A binder for this DUF5082 domain-containing protein faces a long, mostly helical surface where greasy and aromatic side chains lie among charged and polar ones. It must cover the former while leaving the latter a partner or access to water.

Target sequence: MADIDYALIRRKQNQKYNYQSSKSSKQRKYNENAAKLKRLYKVKSTLQAQKGNANSRHKGIKSYAESSSYSYNWTGNKADRTKNNIRNRIVSSYSTFVKQIDNHLDALCDEITRLENENKRLNGDIFYLGSLINSLTNEIEKLFN

The starting binder has 65 residues and two helices: MFKKLEKSAEKLDESFIELLSDIAEFAESASDPSDREFLAFDAKELKEQYEKLVPPFKEVPEIIS

This is the structural model for those sequences.
Amino acid sequence: MADIDYALIRRKQNQKYNYQSSKSSKQRKYNENAAKLKRLYKVKSTLQAQKGNANSRHKGIKSYAESSSYSYNWTGNKADRTKNNIRNRIVSSYSTFVKQIDNHLDALCDEITRLENENKRLNGDIFYLGSLINSLTNEIEKLFN
Amino acid sequence: MFKKLEKSAEKLDESFIELLSDIAEFAESASDPSDREFLAFDAKELKEQYEKLVPPFKEVPEIIS
């Protein structure tokens, strides 16, 4: 205990500095992802509400097109032609519109999951690096004694 | 993922324009005032919804990039 190994202490201090640097980098990435997730959750809530609204209106137009069991059997009846056009064209175009909202939500949910999983991994890494830093701190303290 | 989100936003715009054009075309040709009024109301609601959809559709790729 009379002779302090300053070379060994310096090596362990450098090792500790490297772990601290790595932990700080992972914390920055975690914080970046958390900020993105907060914004994405808000957008997801908005898009889910709009999908519900679009679905309700799509169902309403289908119901309007089918409100009469009325068979289209008049070539000159323009009111029947309008409901037939709703049935054959607008309902289909509406379905395509609703699908684009759904497709965007699917992509958004995939990205949310990816960021959540990355942050779960980063949190584990940060915890592990913290334990290594604590261990090195104790080792260095003992080497002074 | 960014390319998928950009493509989705473009397809939303294309599908909105096509749907609105169909509604307007058939509202113009409708002889029954009830059908014309229904289609006009639906077009108004669709336009209002589209305006609410554009900001979040554009925001997602900006957040992710």

All structures and binding outcomes here are predictions, with no measured affinities behind them. Each trial mutates the best design so far and is compared with it.

## Trial 1: Positions 39 and 63

Leu39→Asn/Ile63→Glu is predicted to weaken binding greatly. Leu39 has no steady contact, but Ile63, near the end of helix 2, rests against target Lys36, Arg39 and Leu40. Glutamate loses that patch, perhaps because it offers less nonpolar surface, and the binder shifts.

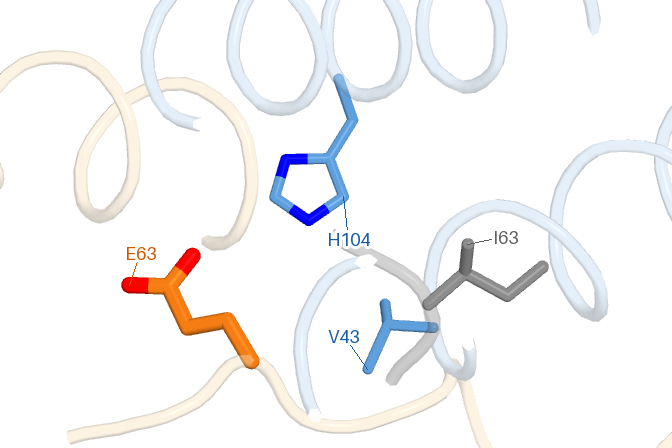
Ile63→Glu near target Val43 and His104, with the old binder overlaid on the new pose (old side chain gray, new orange, target blue). Here and below, any dashes link polar atoms that lie close in one sampled model; a bond that most other predictions lack is treated as absent in the text.

## Trial 2: Positions 1 and 7

Met1→Gly/Lys7→Ile is favored by the calculation, and both mutations are carried forward. Glycine gives up methionine's packing on target Ala107, Asp110 and Glu111, while position 7 has no steady contact before or after. Binder Ser8 gains target Asn103, but the contacts do not readily explain the improvement.

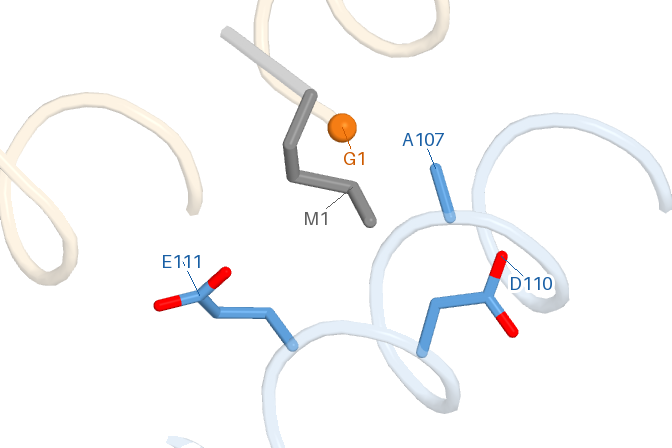
Met1→Gly beside target Ala107, Asp110 and Glu111.

## Trial 3: Positions 11 and 19

Lys11→Met/Leu19→Phe is strongly disfavored. Methionine keeps lysine's contact with target Gln100. Leu19, in helix 1, fits against target Ser93, Tyr94 and Phe97; phenylalanine loses Phe97, and binder Asp42 loses its hydrogen bond to target Tyr94. The ring may be too bulky here.

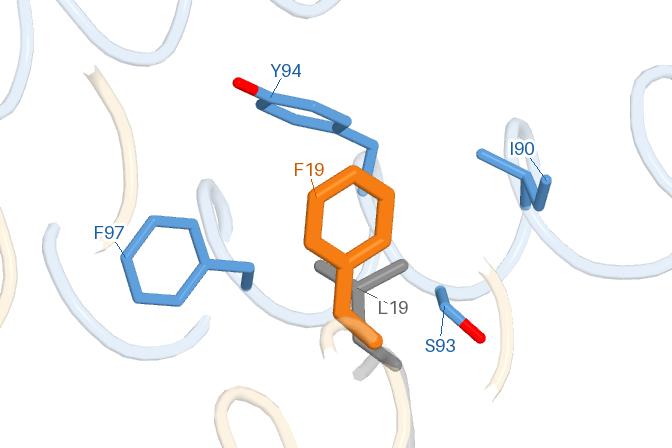
Leu19→Phe among target Ile90, Ser93, Tyr94 and Phe97.

## Trial 4: Positions 12 and 45

For Leu12→Pro/Glu45→Met, the predicted effect is sharply negative. Leu12 lies against target Phe97 and Gln100, whereas Glu45 only grazes target Arg57. The variant cannot be placed reliably, plausibly because proline, lacking a backbone NH, disrupts helix 1.

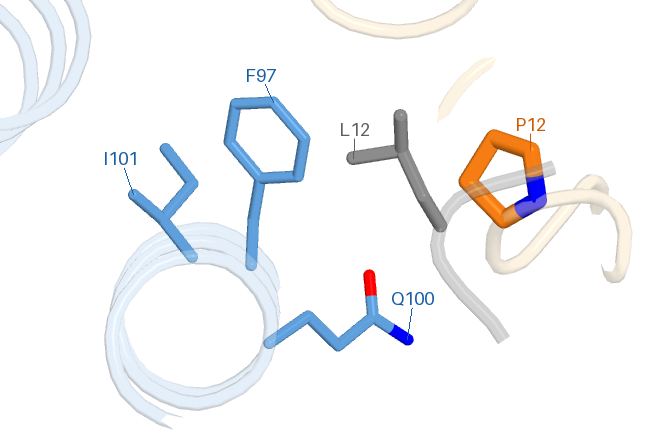
Leu12→Pro with target Phe97, Gln100 and Ile101.

## Trial 5: Positions 12 and 46

The Leu12→Tyr/Leu46→Tyr variant is predicted to bind far more weakly. Both leucines touch target Phe97, from different helices. Tyr12 reaches target Leu47, Gln50 and Ile101, and Tyr46 reaches Ala54, Arg57 and Tyr94, but binder Gln49 loses its hydrogen bond to the target backbone. The larger rings may crowd their neighbors.

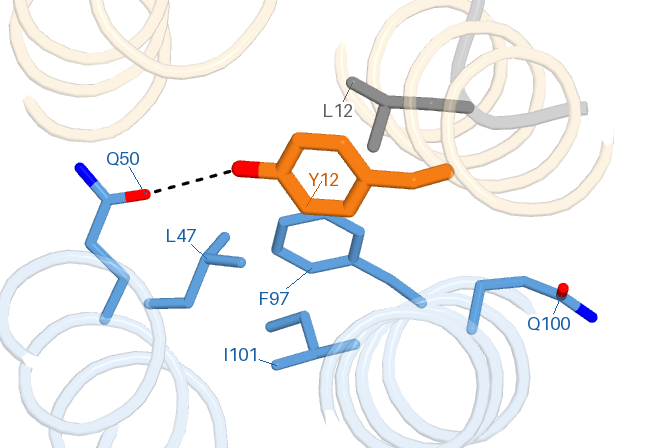
Leu12→Tyr with target Leu47, Gln50, Phe97, Gln100 and Ile101.

## Trial 6: Positions 5 and 35

Leu5→Asn/Asp35→Glu is computed to be highly unfavorable. Leu5 covers target His104 and Ala107, which polar asparagine largely abandons. Glu35 keeps aspartate's hydrogen bond to target Tyr64 but loses its salt bridge to Lys83. Either loss could matter.

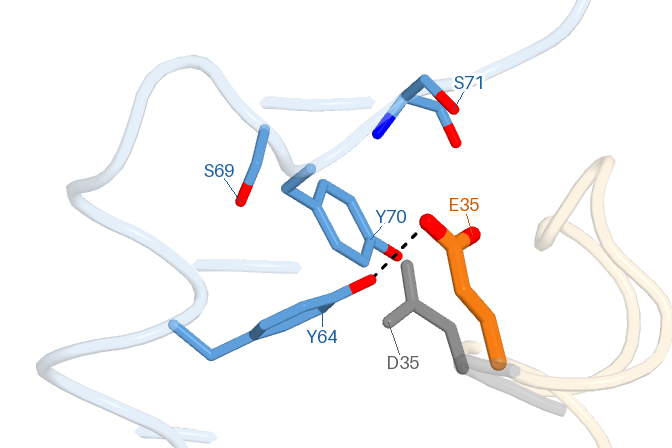
Asp35→Glu near target Tyr64 and Tyr70, with the old binder overlaid on the new pose.

## Trial 7: Positions 12 and 22

The calculation strongly disfavors Leu12→Tyr/Asp22→Phe. Tyr12 adds target Ile101 to leucine's contacts, but binder Leu53 loses target Phe97, again suggesting crowding. Asp22 forms a salt bridge with target Arg89 and a hydrogen bond with Ser93, and phenylalanine can supply neither.

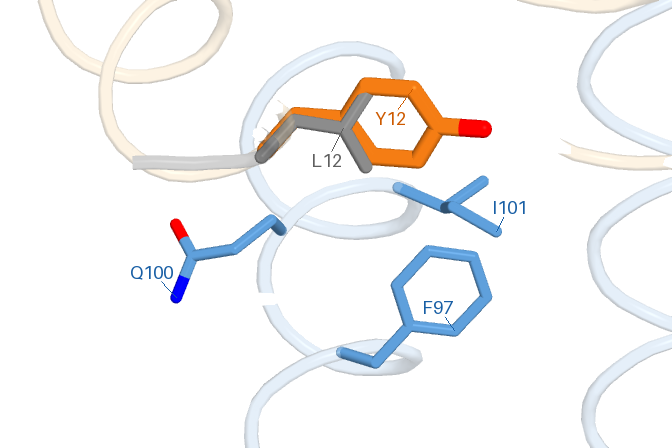
Leu12→Tyr beside target Phe97, Gln100 and Ile101.

## Trial 8: Positions 19 and 59

A large loss of binding is predicted for Leu19→Lys/Glu59→Asp. No dependable pose emerges. Lysine would bring a charge to leucine's place against target Tyr94 and Phe97, a likely cost. Shortening Glu59, which touches target Val43, may contribute.

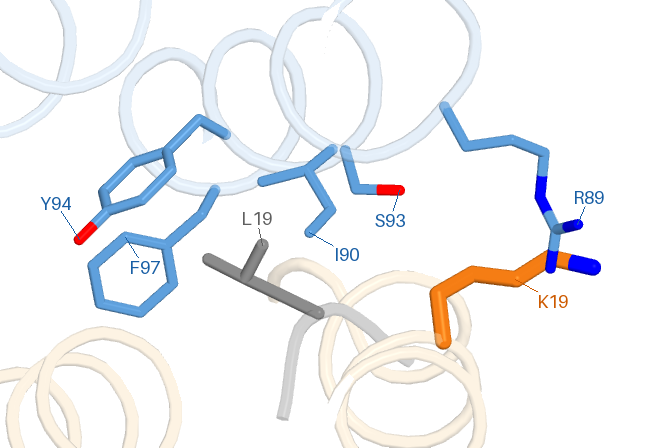
Leu19→Lys near target Ser93, Tyr94 and Phe97, with the variant overlaid on the earlier pose.

## Trial 9: Positions 26 and 38

Phe26→Gln/Phe38→Leu is predicted to weaken binding. Phe26 contacts target Asn85, Arg89 and Ile90; glutamine keeps Ile90 and hydrogen-bonds to the backbone of Ile86 and Arg87. In helix 2, Leu38 retains target Tyr64 but loses Ile61. The new hydrogen bonds apparently do not repay the lost aromatic surface.

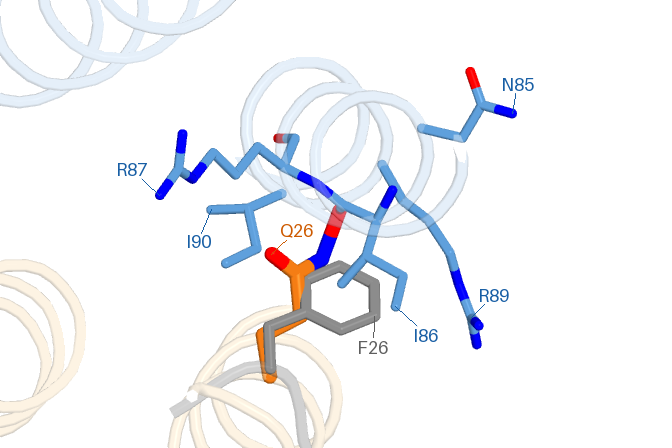
Phe26→Gln with target Ile86, Arg87, Arg89 and Ile90.

## Trial 10: Positions 38 and 42

Phe38→His/Asp42→His has a strongly negative predicted effect. Like leucine, histidine at 38 keeps target Tyr64 and loses Ile61, suggesting that spanning both takes a larger side chain. His42 touches Ile61 instead, but gives up aspartate's hydrogen bond to target Tyr94.

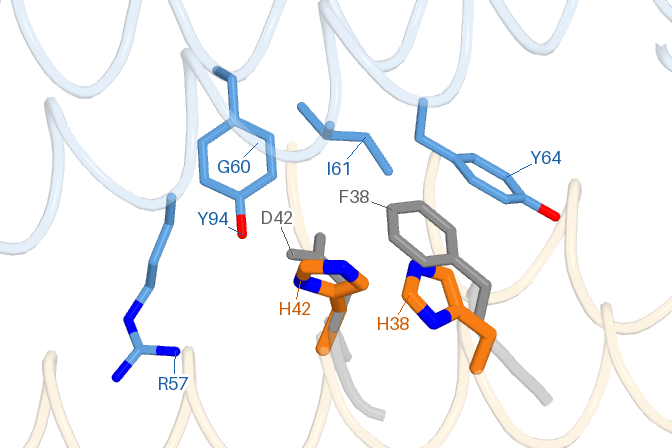
Phe38→His/Asp42→His near target Ile61, Tyr64 and Tyr94.

## Trial 11: Positions 22 and 46

Asp22→Thr/Leu46→Trp is computed to be unfavorable. Threonine hydrogen-bonds to target Arg89 and Ser93, though without a salt bridge. Tryptophan loses leucine's contact with target Phe97 and finds no steady replacement, so it may simply not fit.

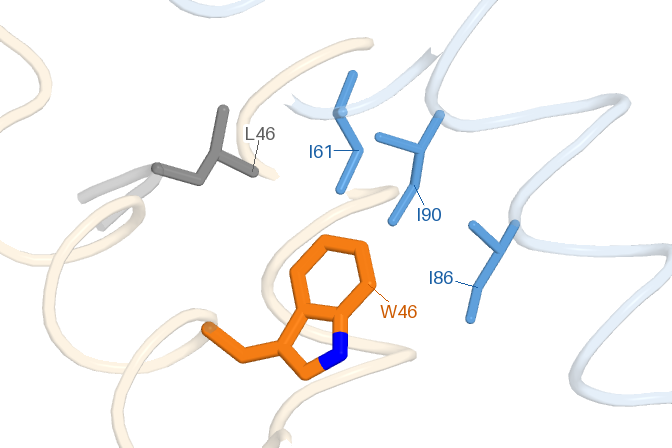
Leu46→Trp with target Ile61, Ile86 and Ile90, the old binder overlaid on the new pose.

## Trial 12: Positions 29 and 56

Ser29→Lys/Pro56→Leu is predicted to strengthen binding, and both mutations are kept. Ser29, at the end of helix 1, has no steady partner, while lysine's long chain lies against target Trp74 and Ile86. Leu56 keeps proline's contacts with target Thr46 and Leu47, adds Val43, and may steady helix 2. Either mutation could account for the gain.

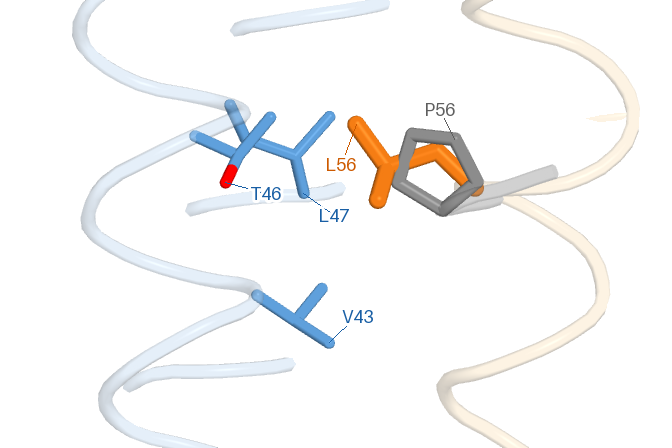
Pro56→Leu against target Val43, Thr46 and Leu47.

## Trial 13: Positions 15 and 35

With Ser15→Ala/Asp35→Asn, the binder is predicted to bind more weakly. Alanine retains serine's contacts with target Thr96 and Phe97 and adds Gln100. Asparagine preserves the hydrogen bond to target Tyr64 but loses Tyr70. These small changes offer no clear explanation.

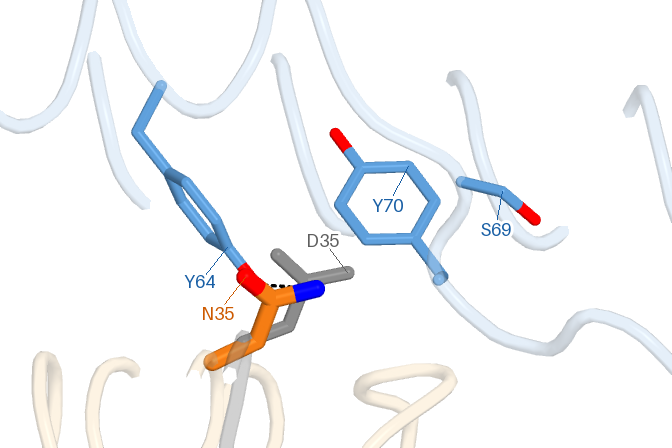
Asp35→Asn near target Tyr64, Ser69 and Tyr70.

## Trial 14: Positions 22 and 35

Asp22→Asn/Asp35→Asn leaves predicted binding about unchanged and is not adopted. Asn22 replaces the salt bridge to target Arg89 with hydrogen bonds and keeps Ser93, so charge appears dispensable here. Asn35 again holds target Tyr64. Its apparent tolerance points to Ser15→Ala as the previous trial's cost, without proving it.

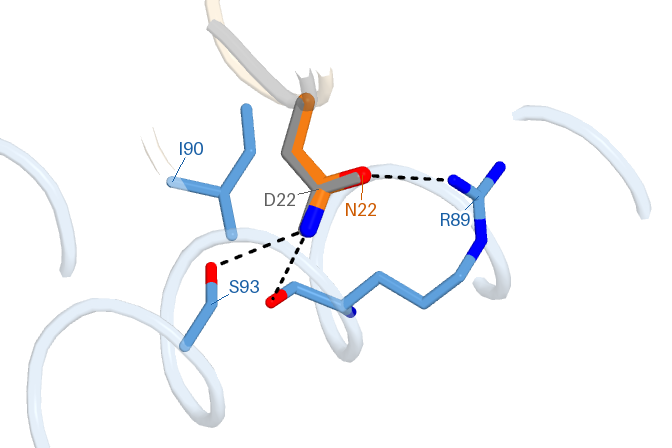
Asp22→Asn beside target Arg89, Ile90 and Ser93.

## Trial 15: Positions 12 and 45

Leu12→Thr/Glu45→Asp is heavily disfavored by the calculation. Thr12 still touches target Phe97 and Gln100 and adds a hydrogen bond to the latter's backbone, while Asp45 gains a salt bridge to target Arg57. These gains do not explain the outcome; threonine's smaller nonpolar surface and poorer helix formation might.

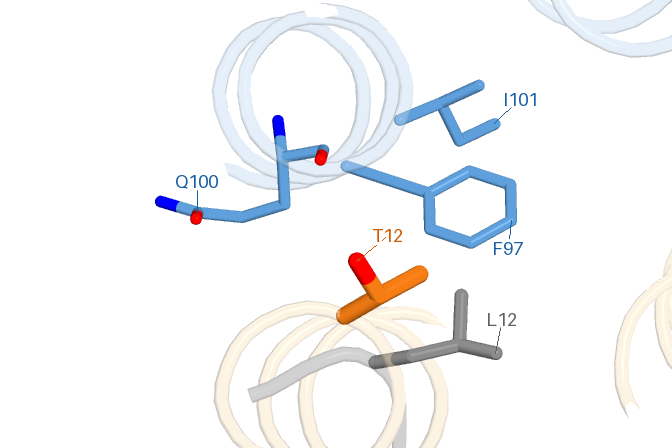
Leu12→Thr with target Phe97, Gln100 and Ile101.

## Trial 16: Positions 26 and 46

Phe26→Tyr/Leu46→Asp is predicted to weaken binding severely. Phe26 now rests on target Tyr70, Ile86 and Ile90; tyrosine keeps only Ile86 of these and picks up Trp74. Asp46 trades target Phe97 for a salt bridge with Arg57. The binder shifts, possibly because both nonpolar contacts are disturbed.

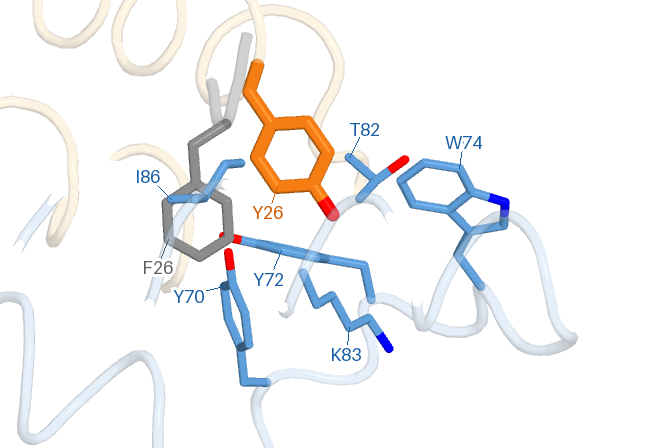
Phe26→Tyr near target Tyr70, Trp74 and Ile86, with the old binder overlaid on the new pose.

## Trial 17: Positions 12 and 39

The computed effect of Leu12→Met/Leu39→Val is strongly negative. Leu39 only brushes target Ile61, and valine has no steady contact. Methionine extends beyond leucine's contacts to target Ile101 and His104, while binder Phe57 loses Ile101 and its backbone hydrogen bond to His104. The longer chain may displace a useful neighbor.

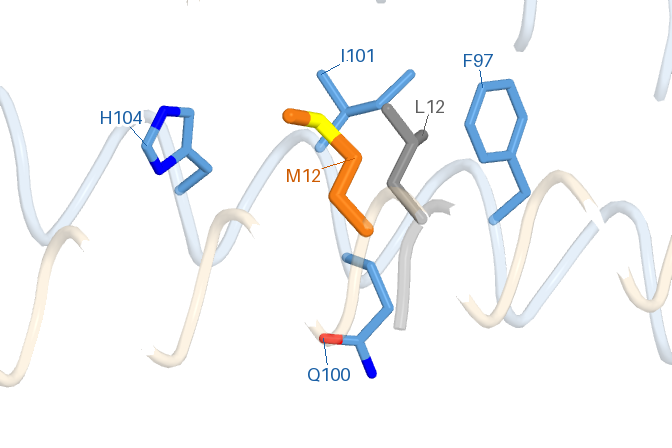
Leu12→Met among target Phe97, Gln100, Ile101 and His104.

## What this target wants

The best design overall comes from trial 12 and carries Met1→Gly/Lys7→Ile/Ser29→Lys/Pro56→Leu. It is predicted to bind more tightly than the start, with a confidently modelled interface.

Final sequence: GFKKLEISAEKLDESFIELLSDIAEFAEKASDPSDREFLAFDAKELKEQYEKLVPLFKEVPEIIS

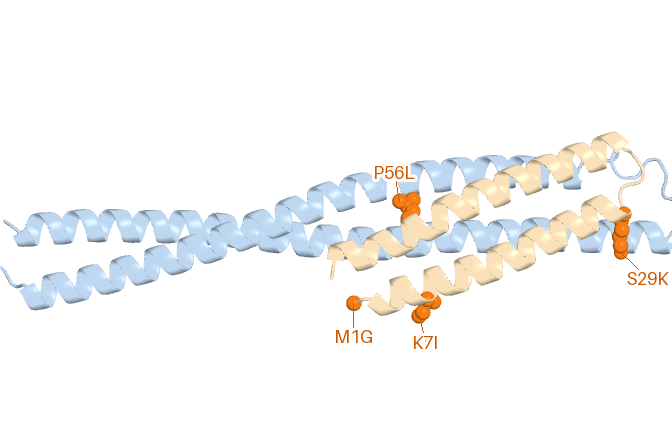
The final complex, with the target pale blue, the binder pale orange and side chains that differ from the start as orange spheres.

The predictions favor a closely fitted nonpolar center, with binder Leu12, Leu19, Leu46 and Leu53 around target Phe97 and binder Phe57 beside target Ile101. Every variant replacing Leu12, Leu19 or Leu46 is disfavored, although mutations always come in pairs, so individual effects remain inferences.

Farther out, they favor phenylalanine at binder positions 26 and 38, against target Ile90 and Ile61 respectively, and nonpolar Leu5 and Ile63. Long Lys29 and greasy Leu56 together extend the packing toward target Trp74 and Val43. Binder positions 22, 35 and 42 appear to suit short hydrogen-bonding side chains facing target Arg89 and Ser93, Tyr64, and Tyr94 respectively. Aspartate serves at each, and asparagine is tolerated at 22 and 35 together.

The calculations argue against bulky rings, charges or proline in place of the central leucines, and against gaining a contact at the expense of existing packing.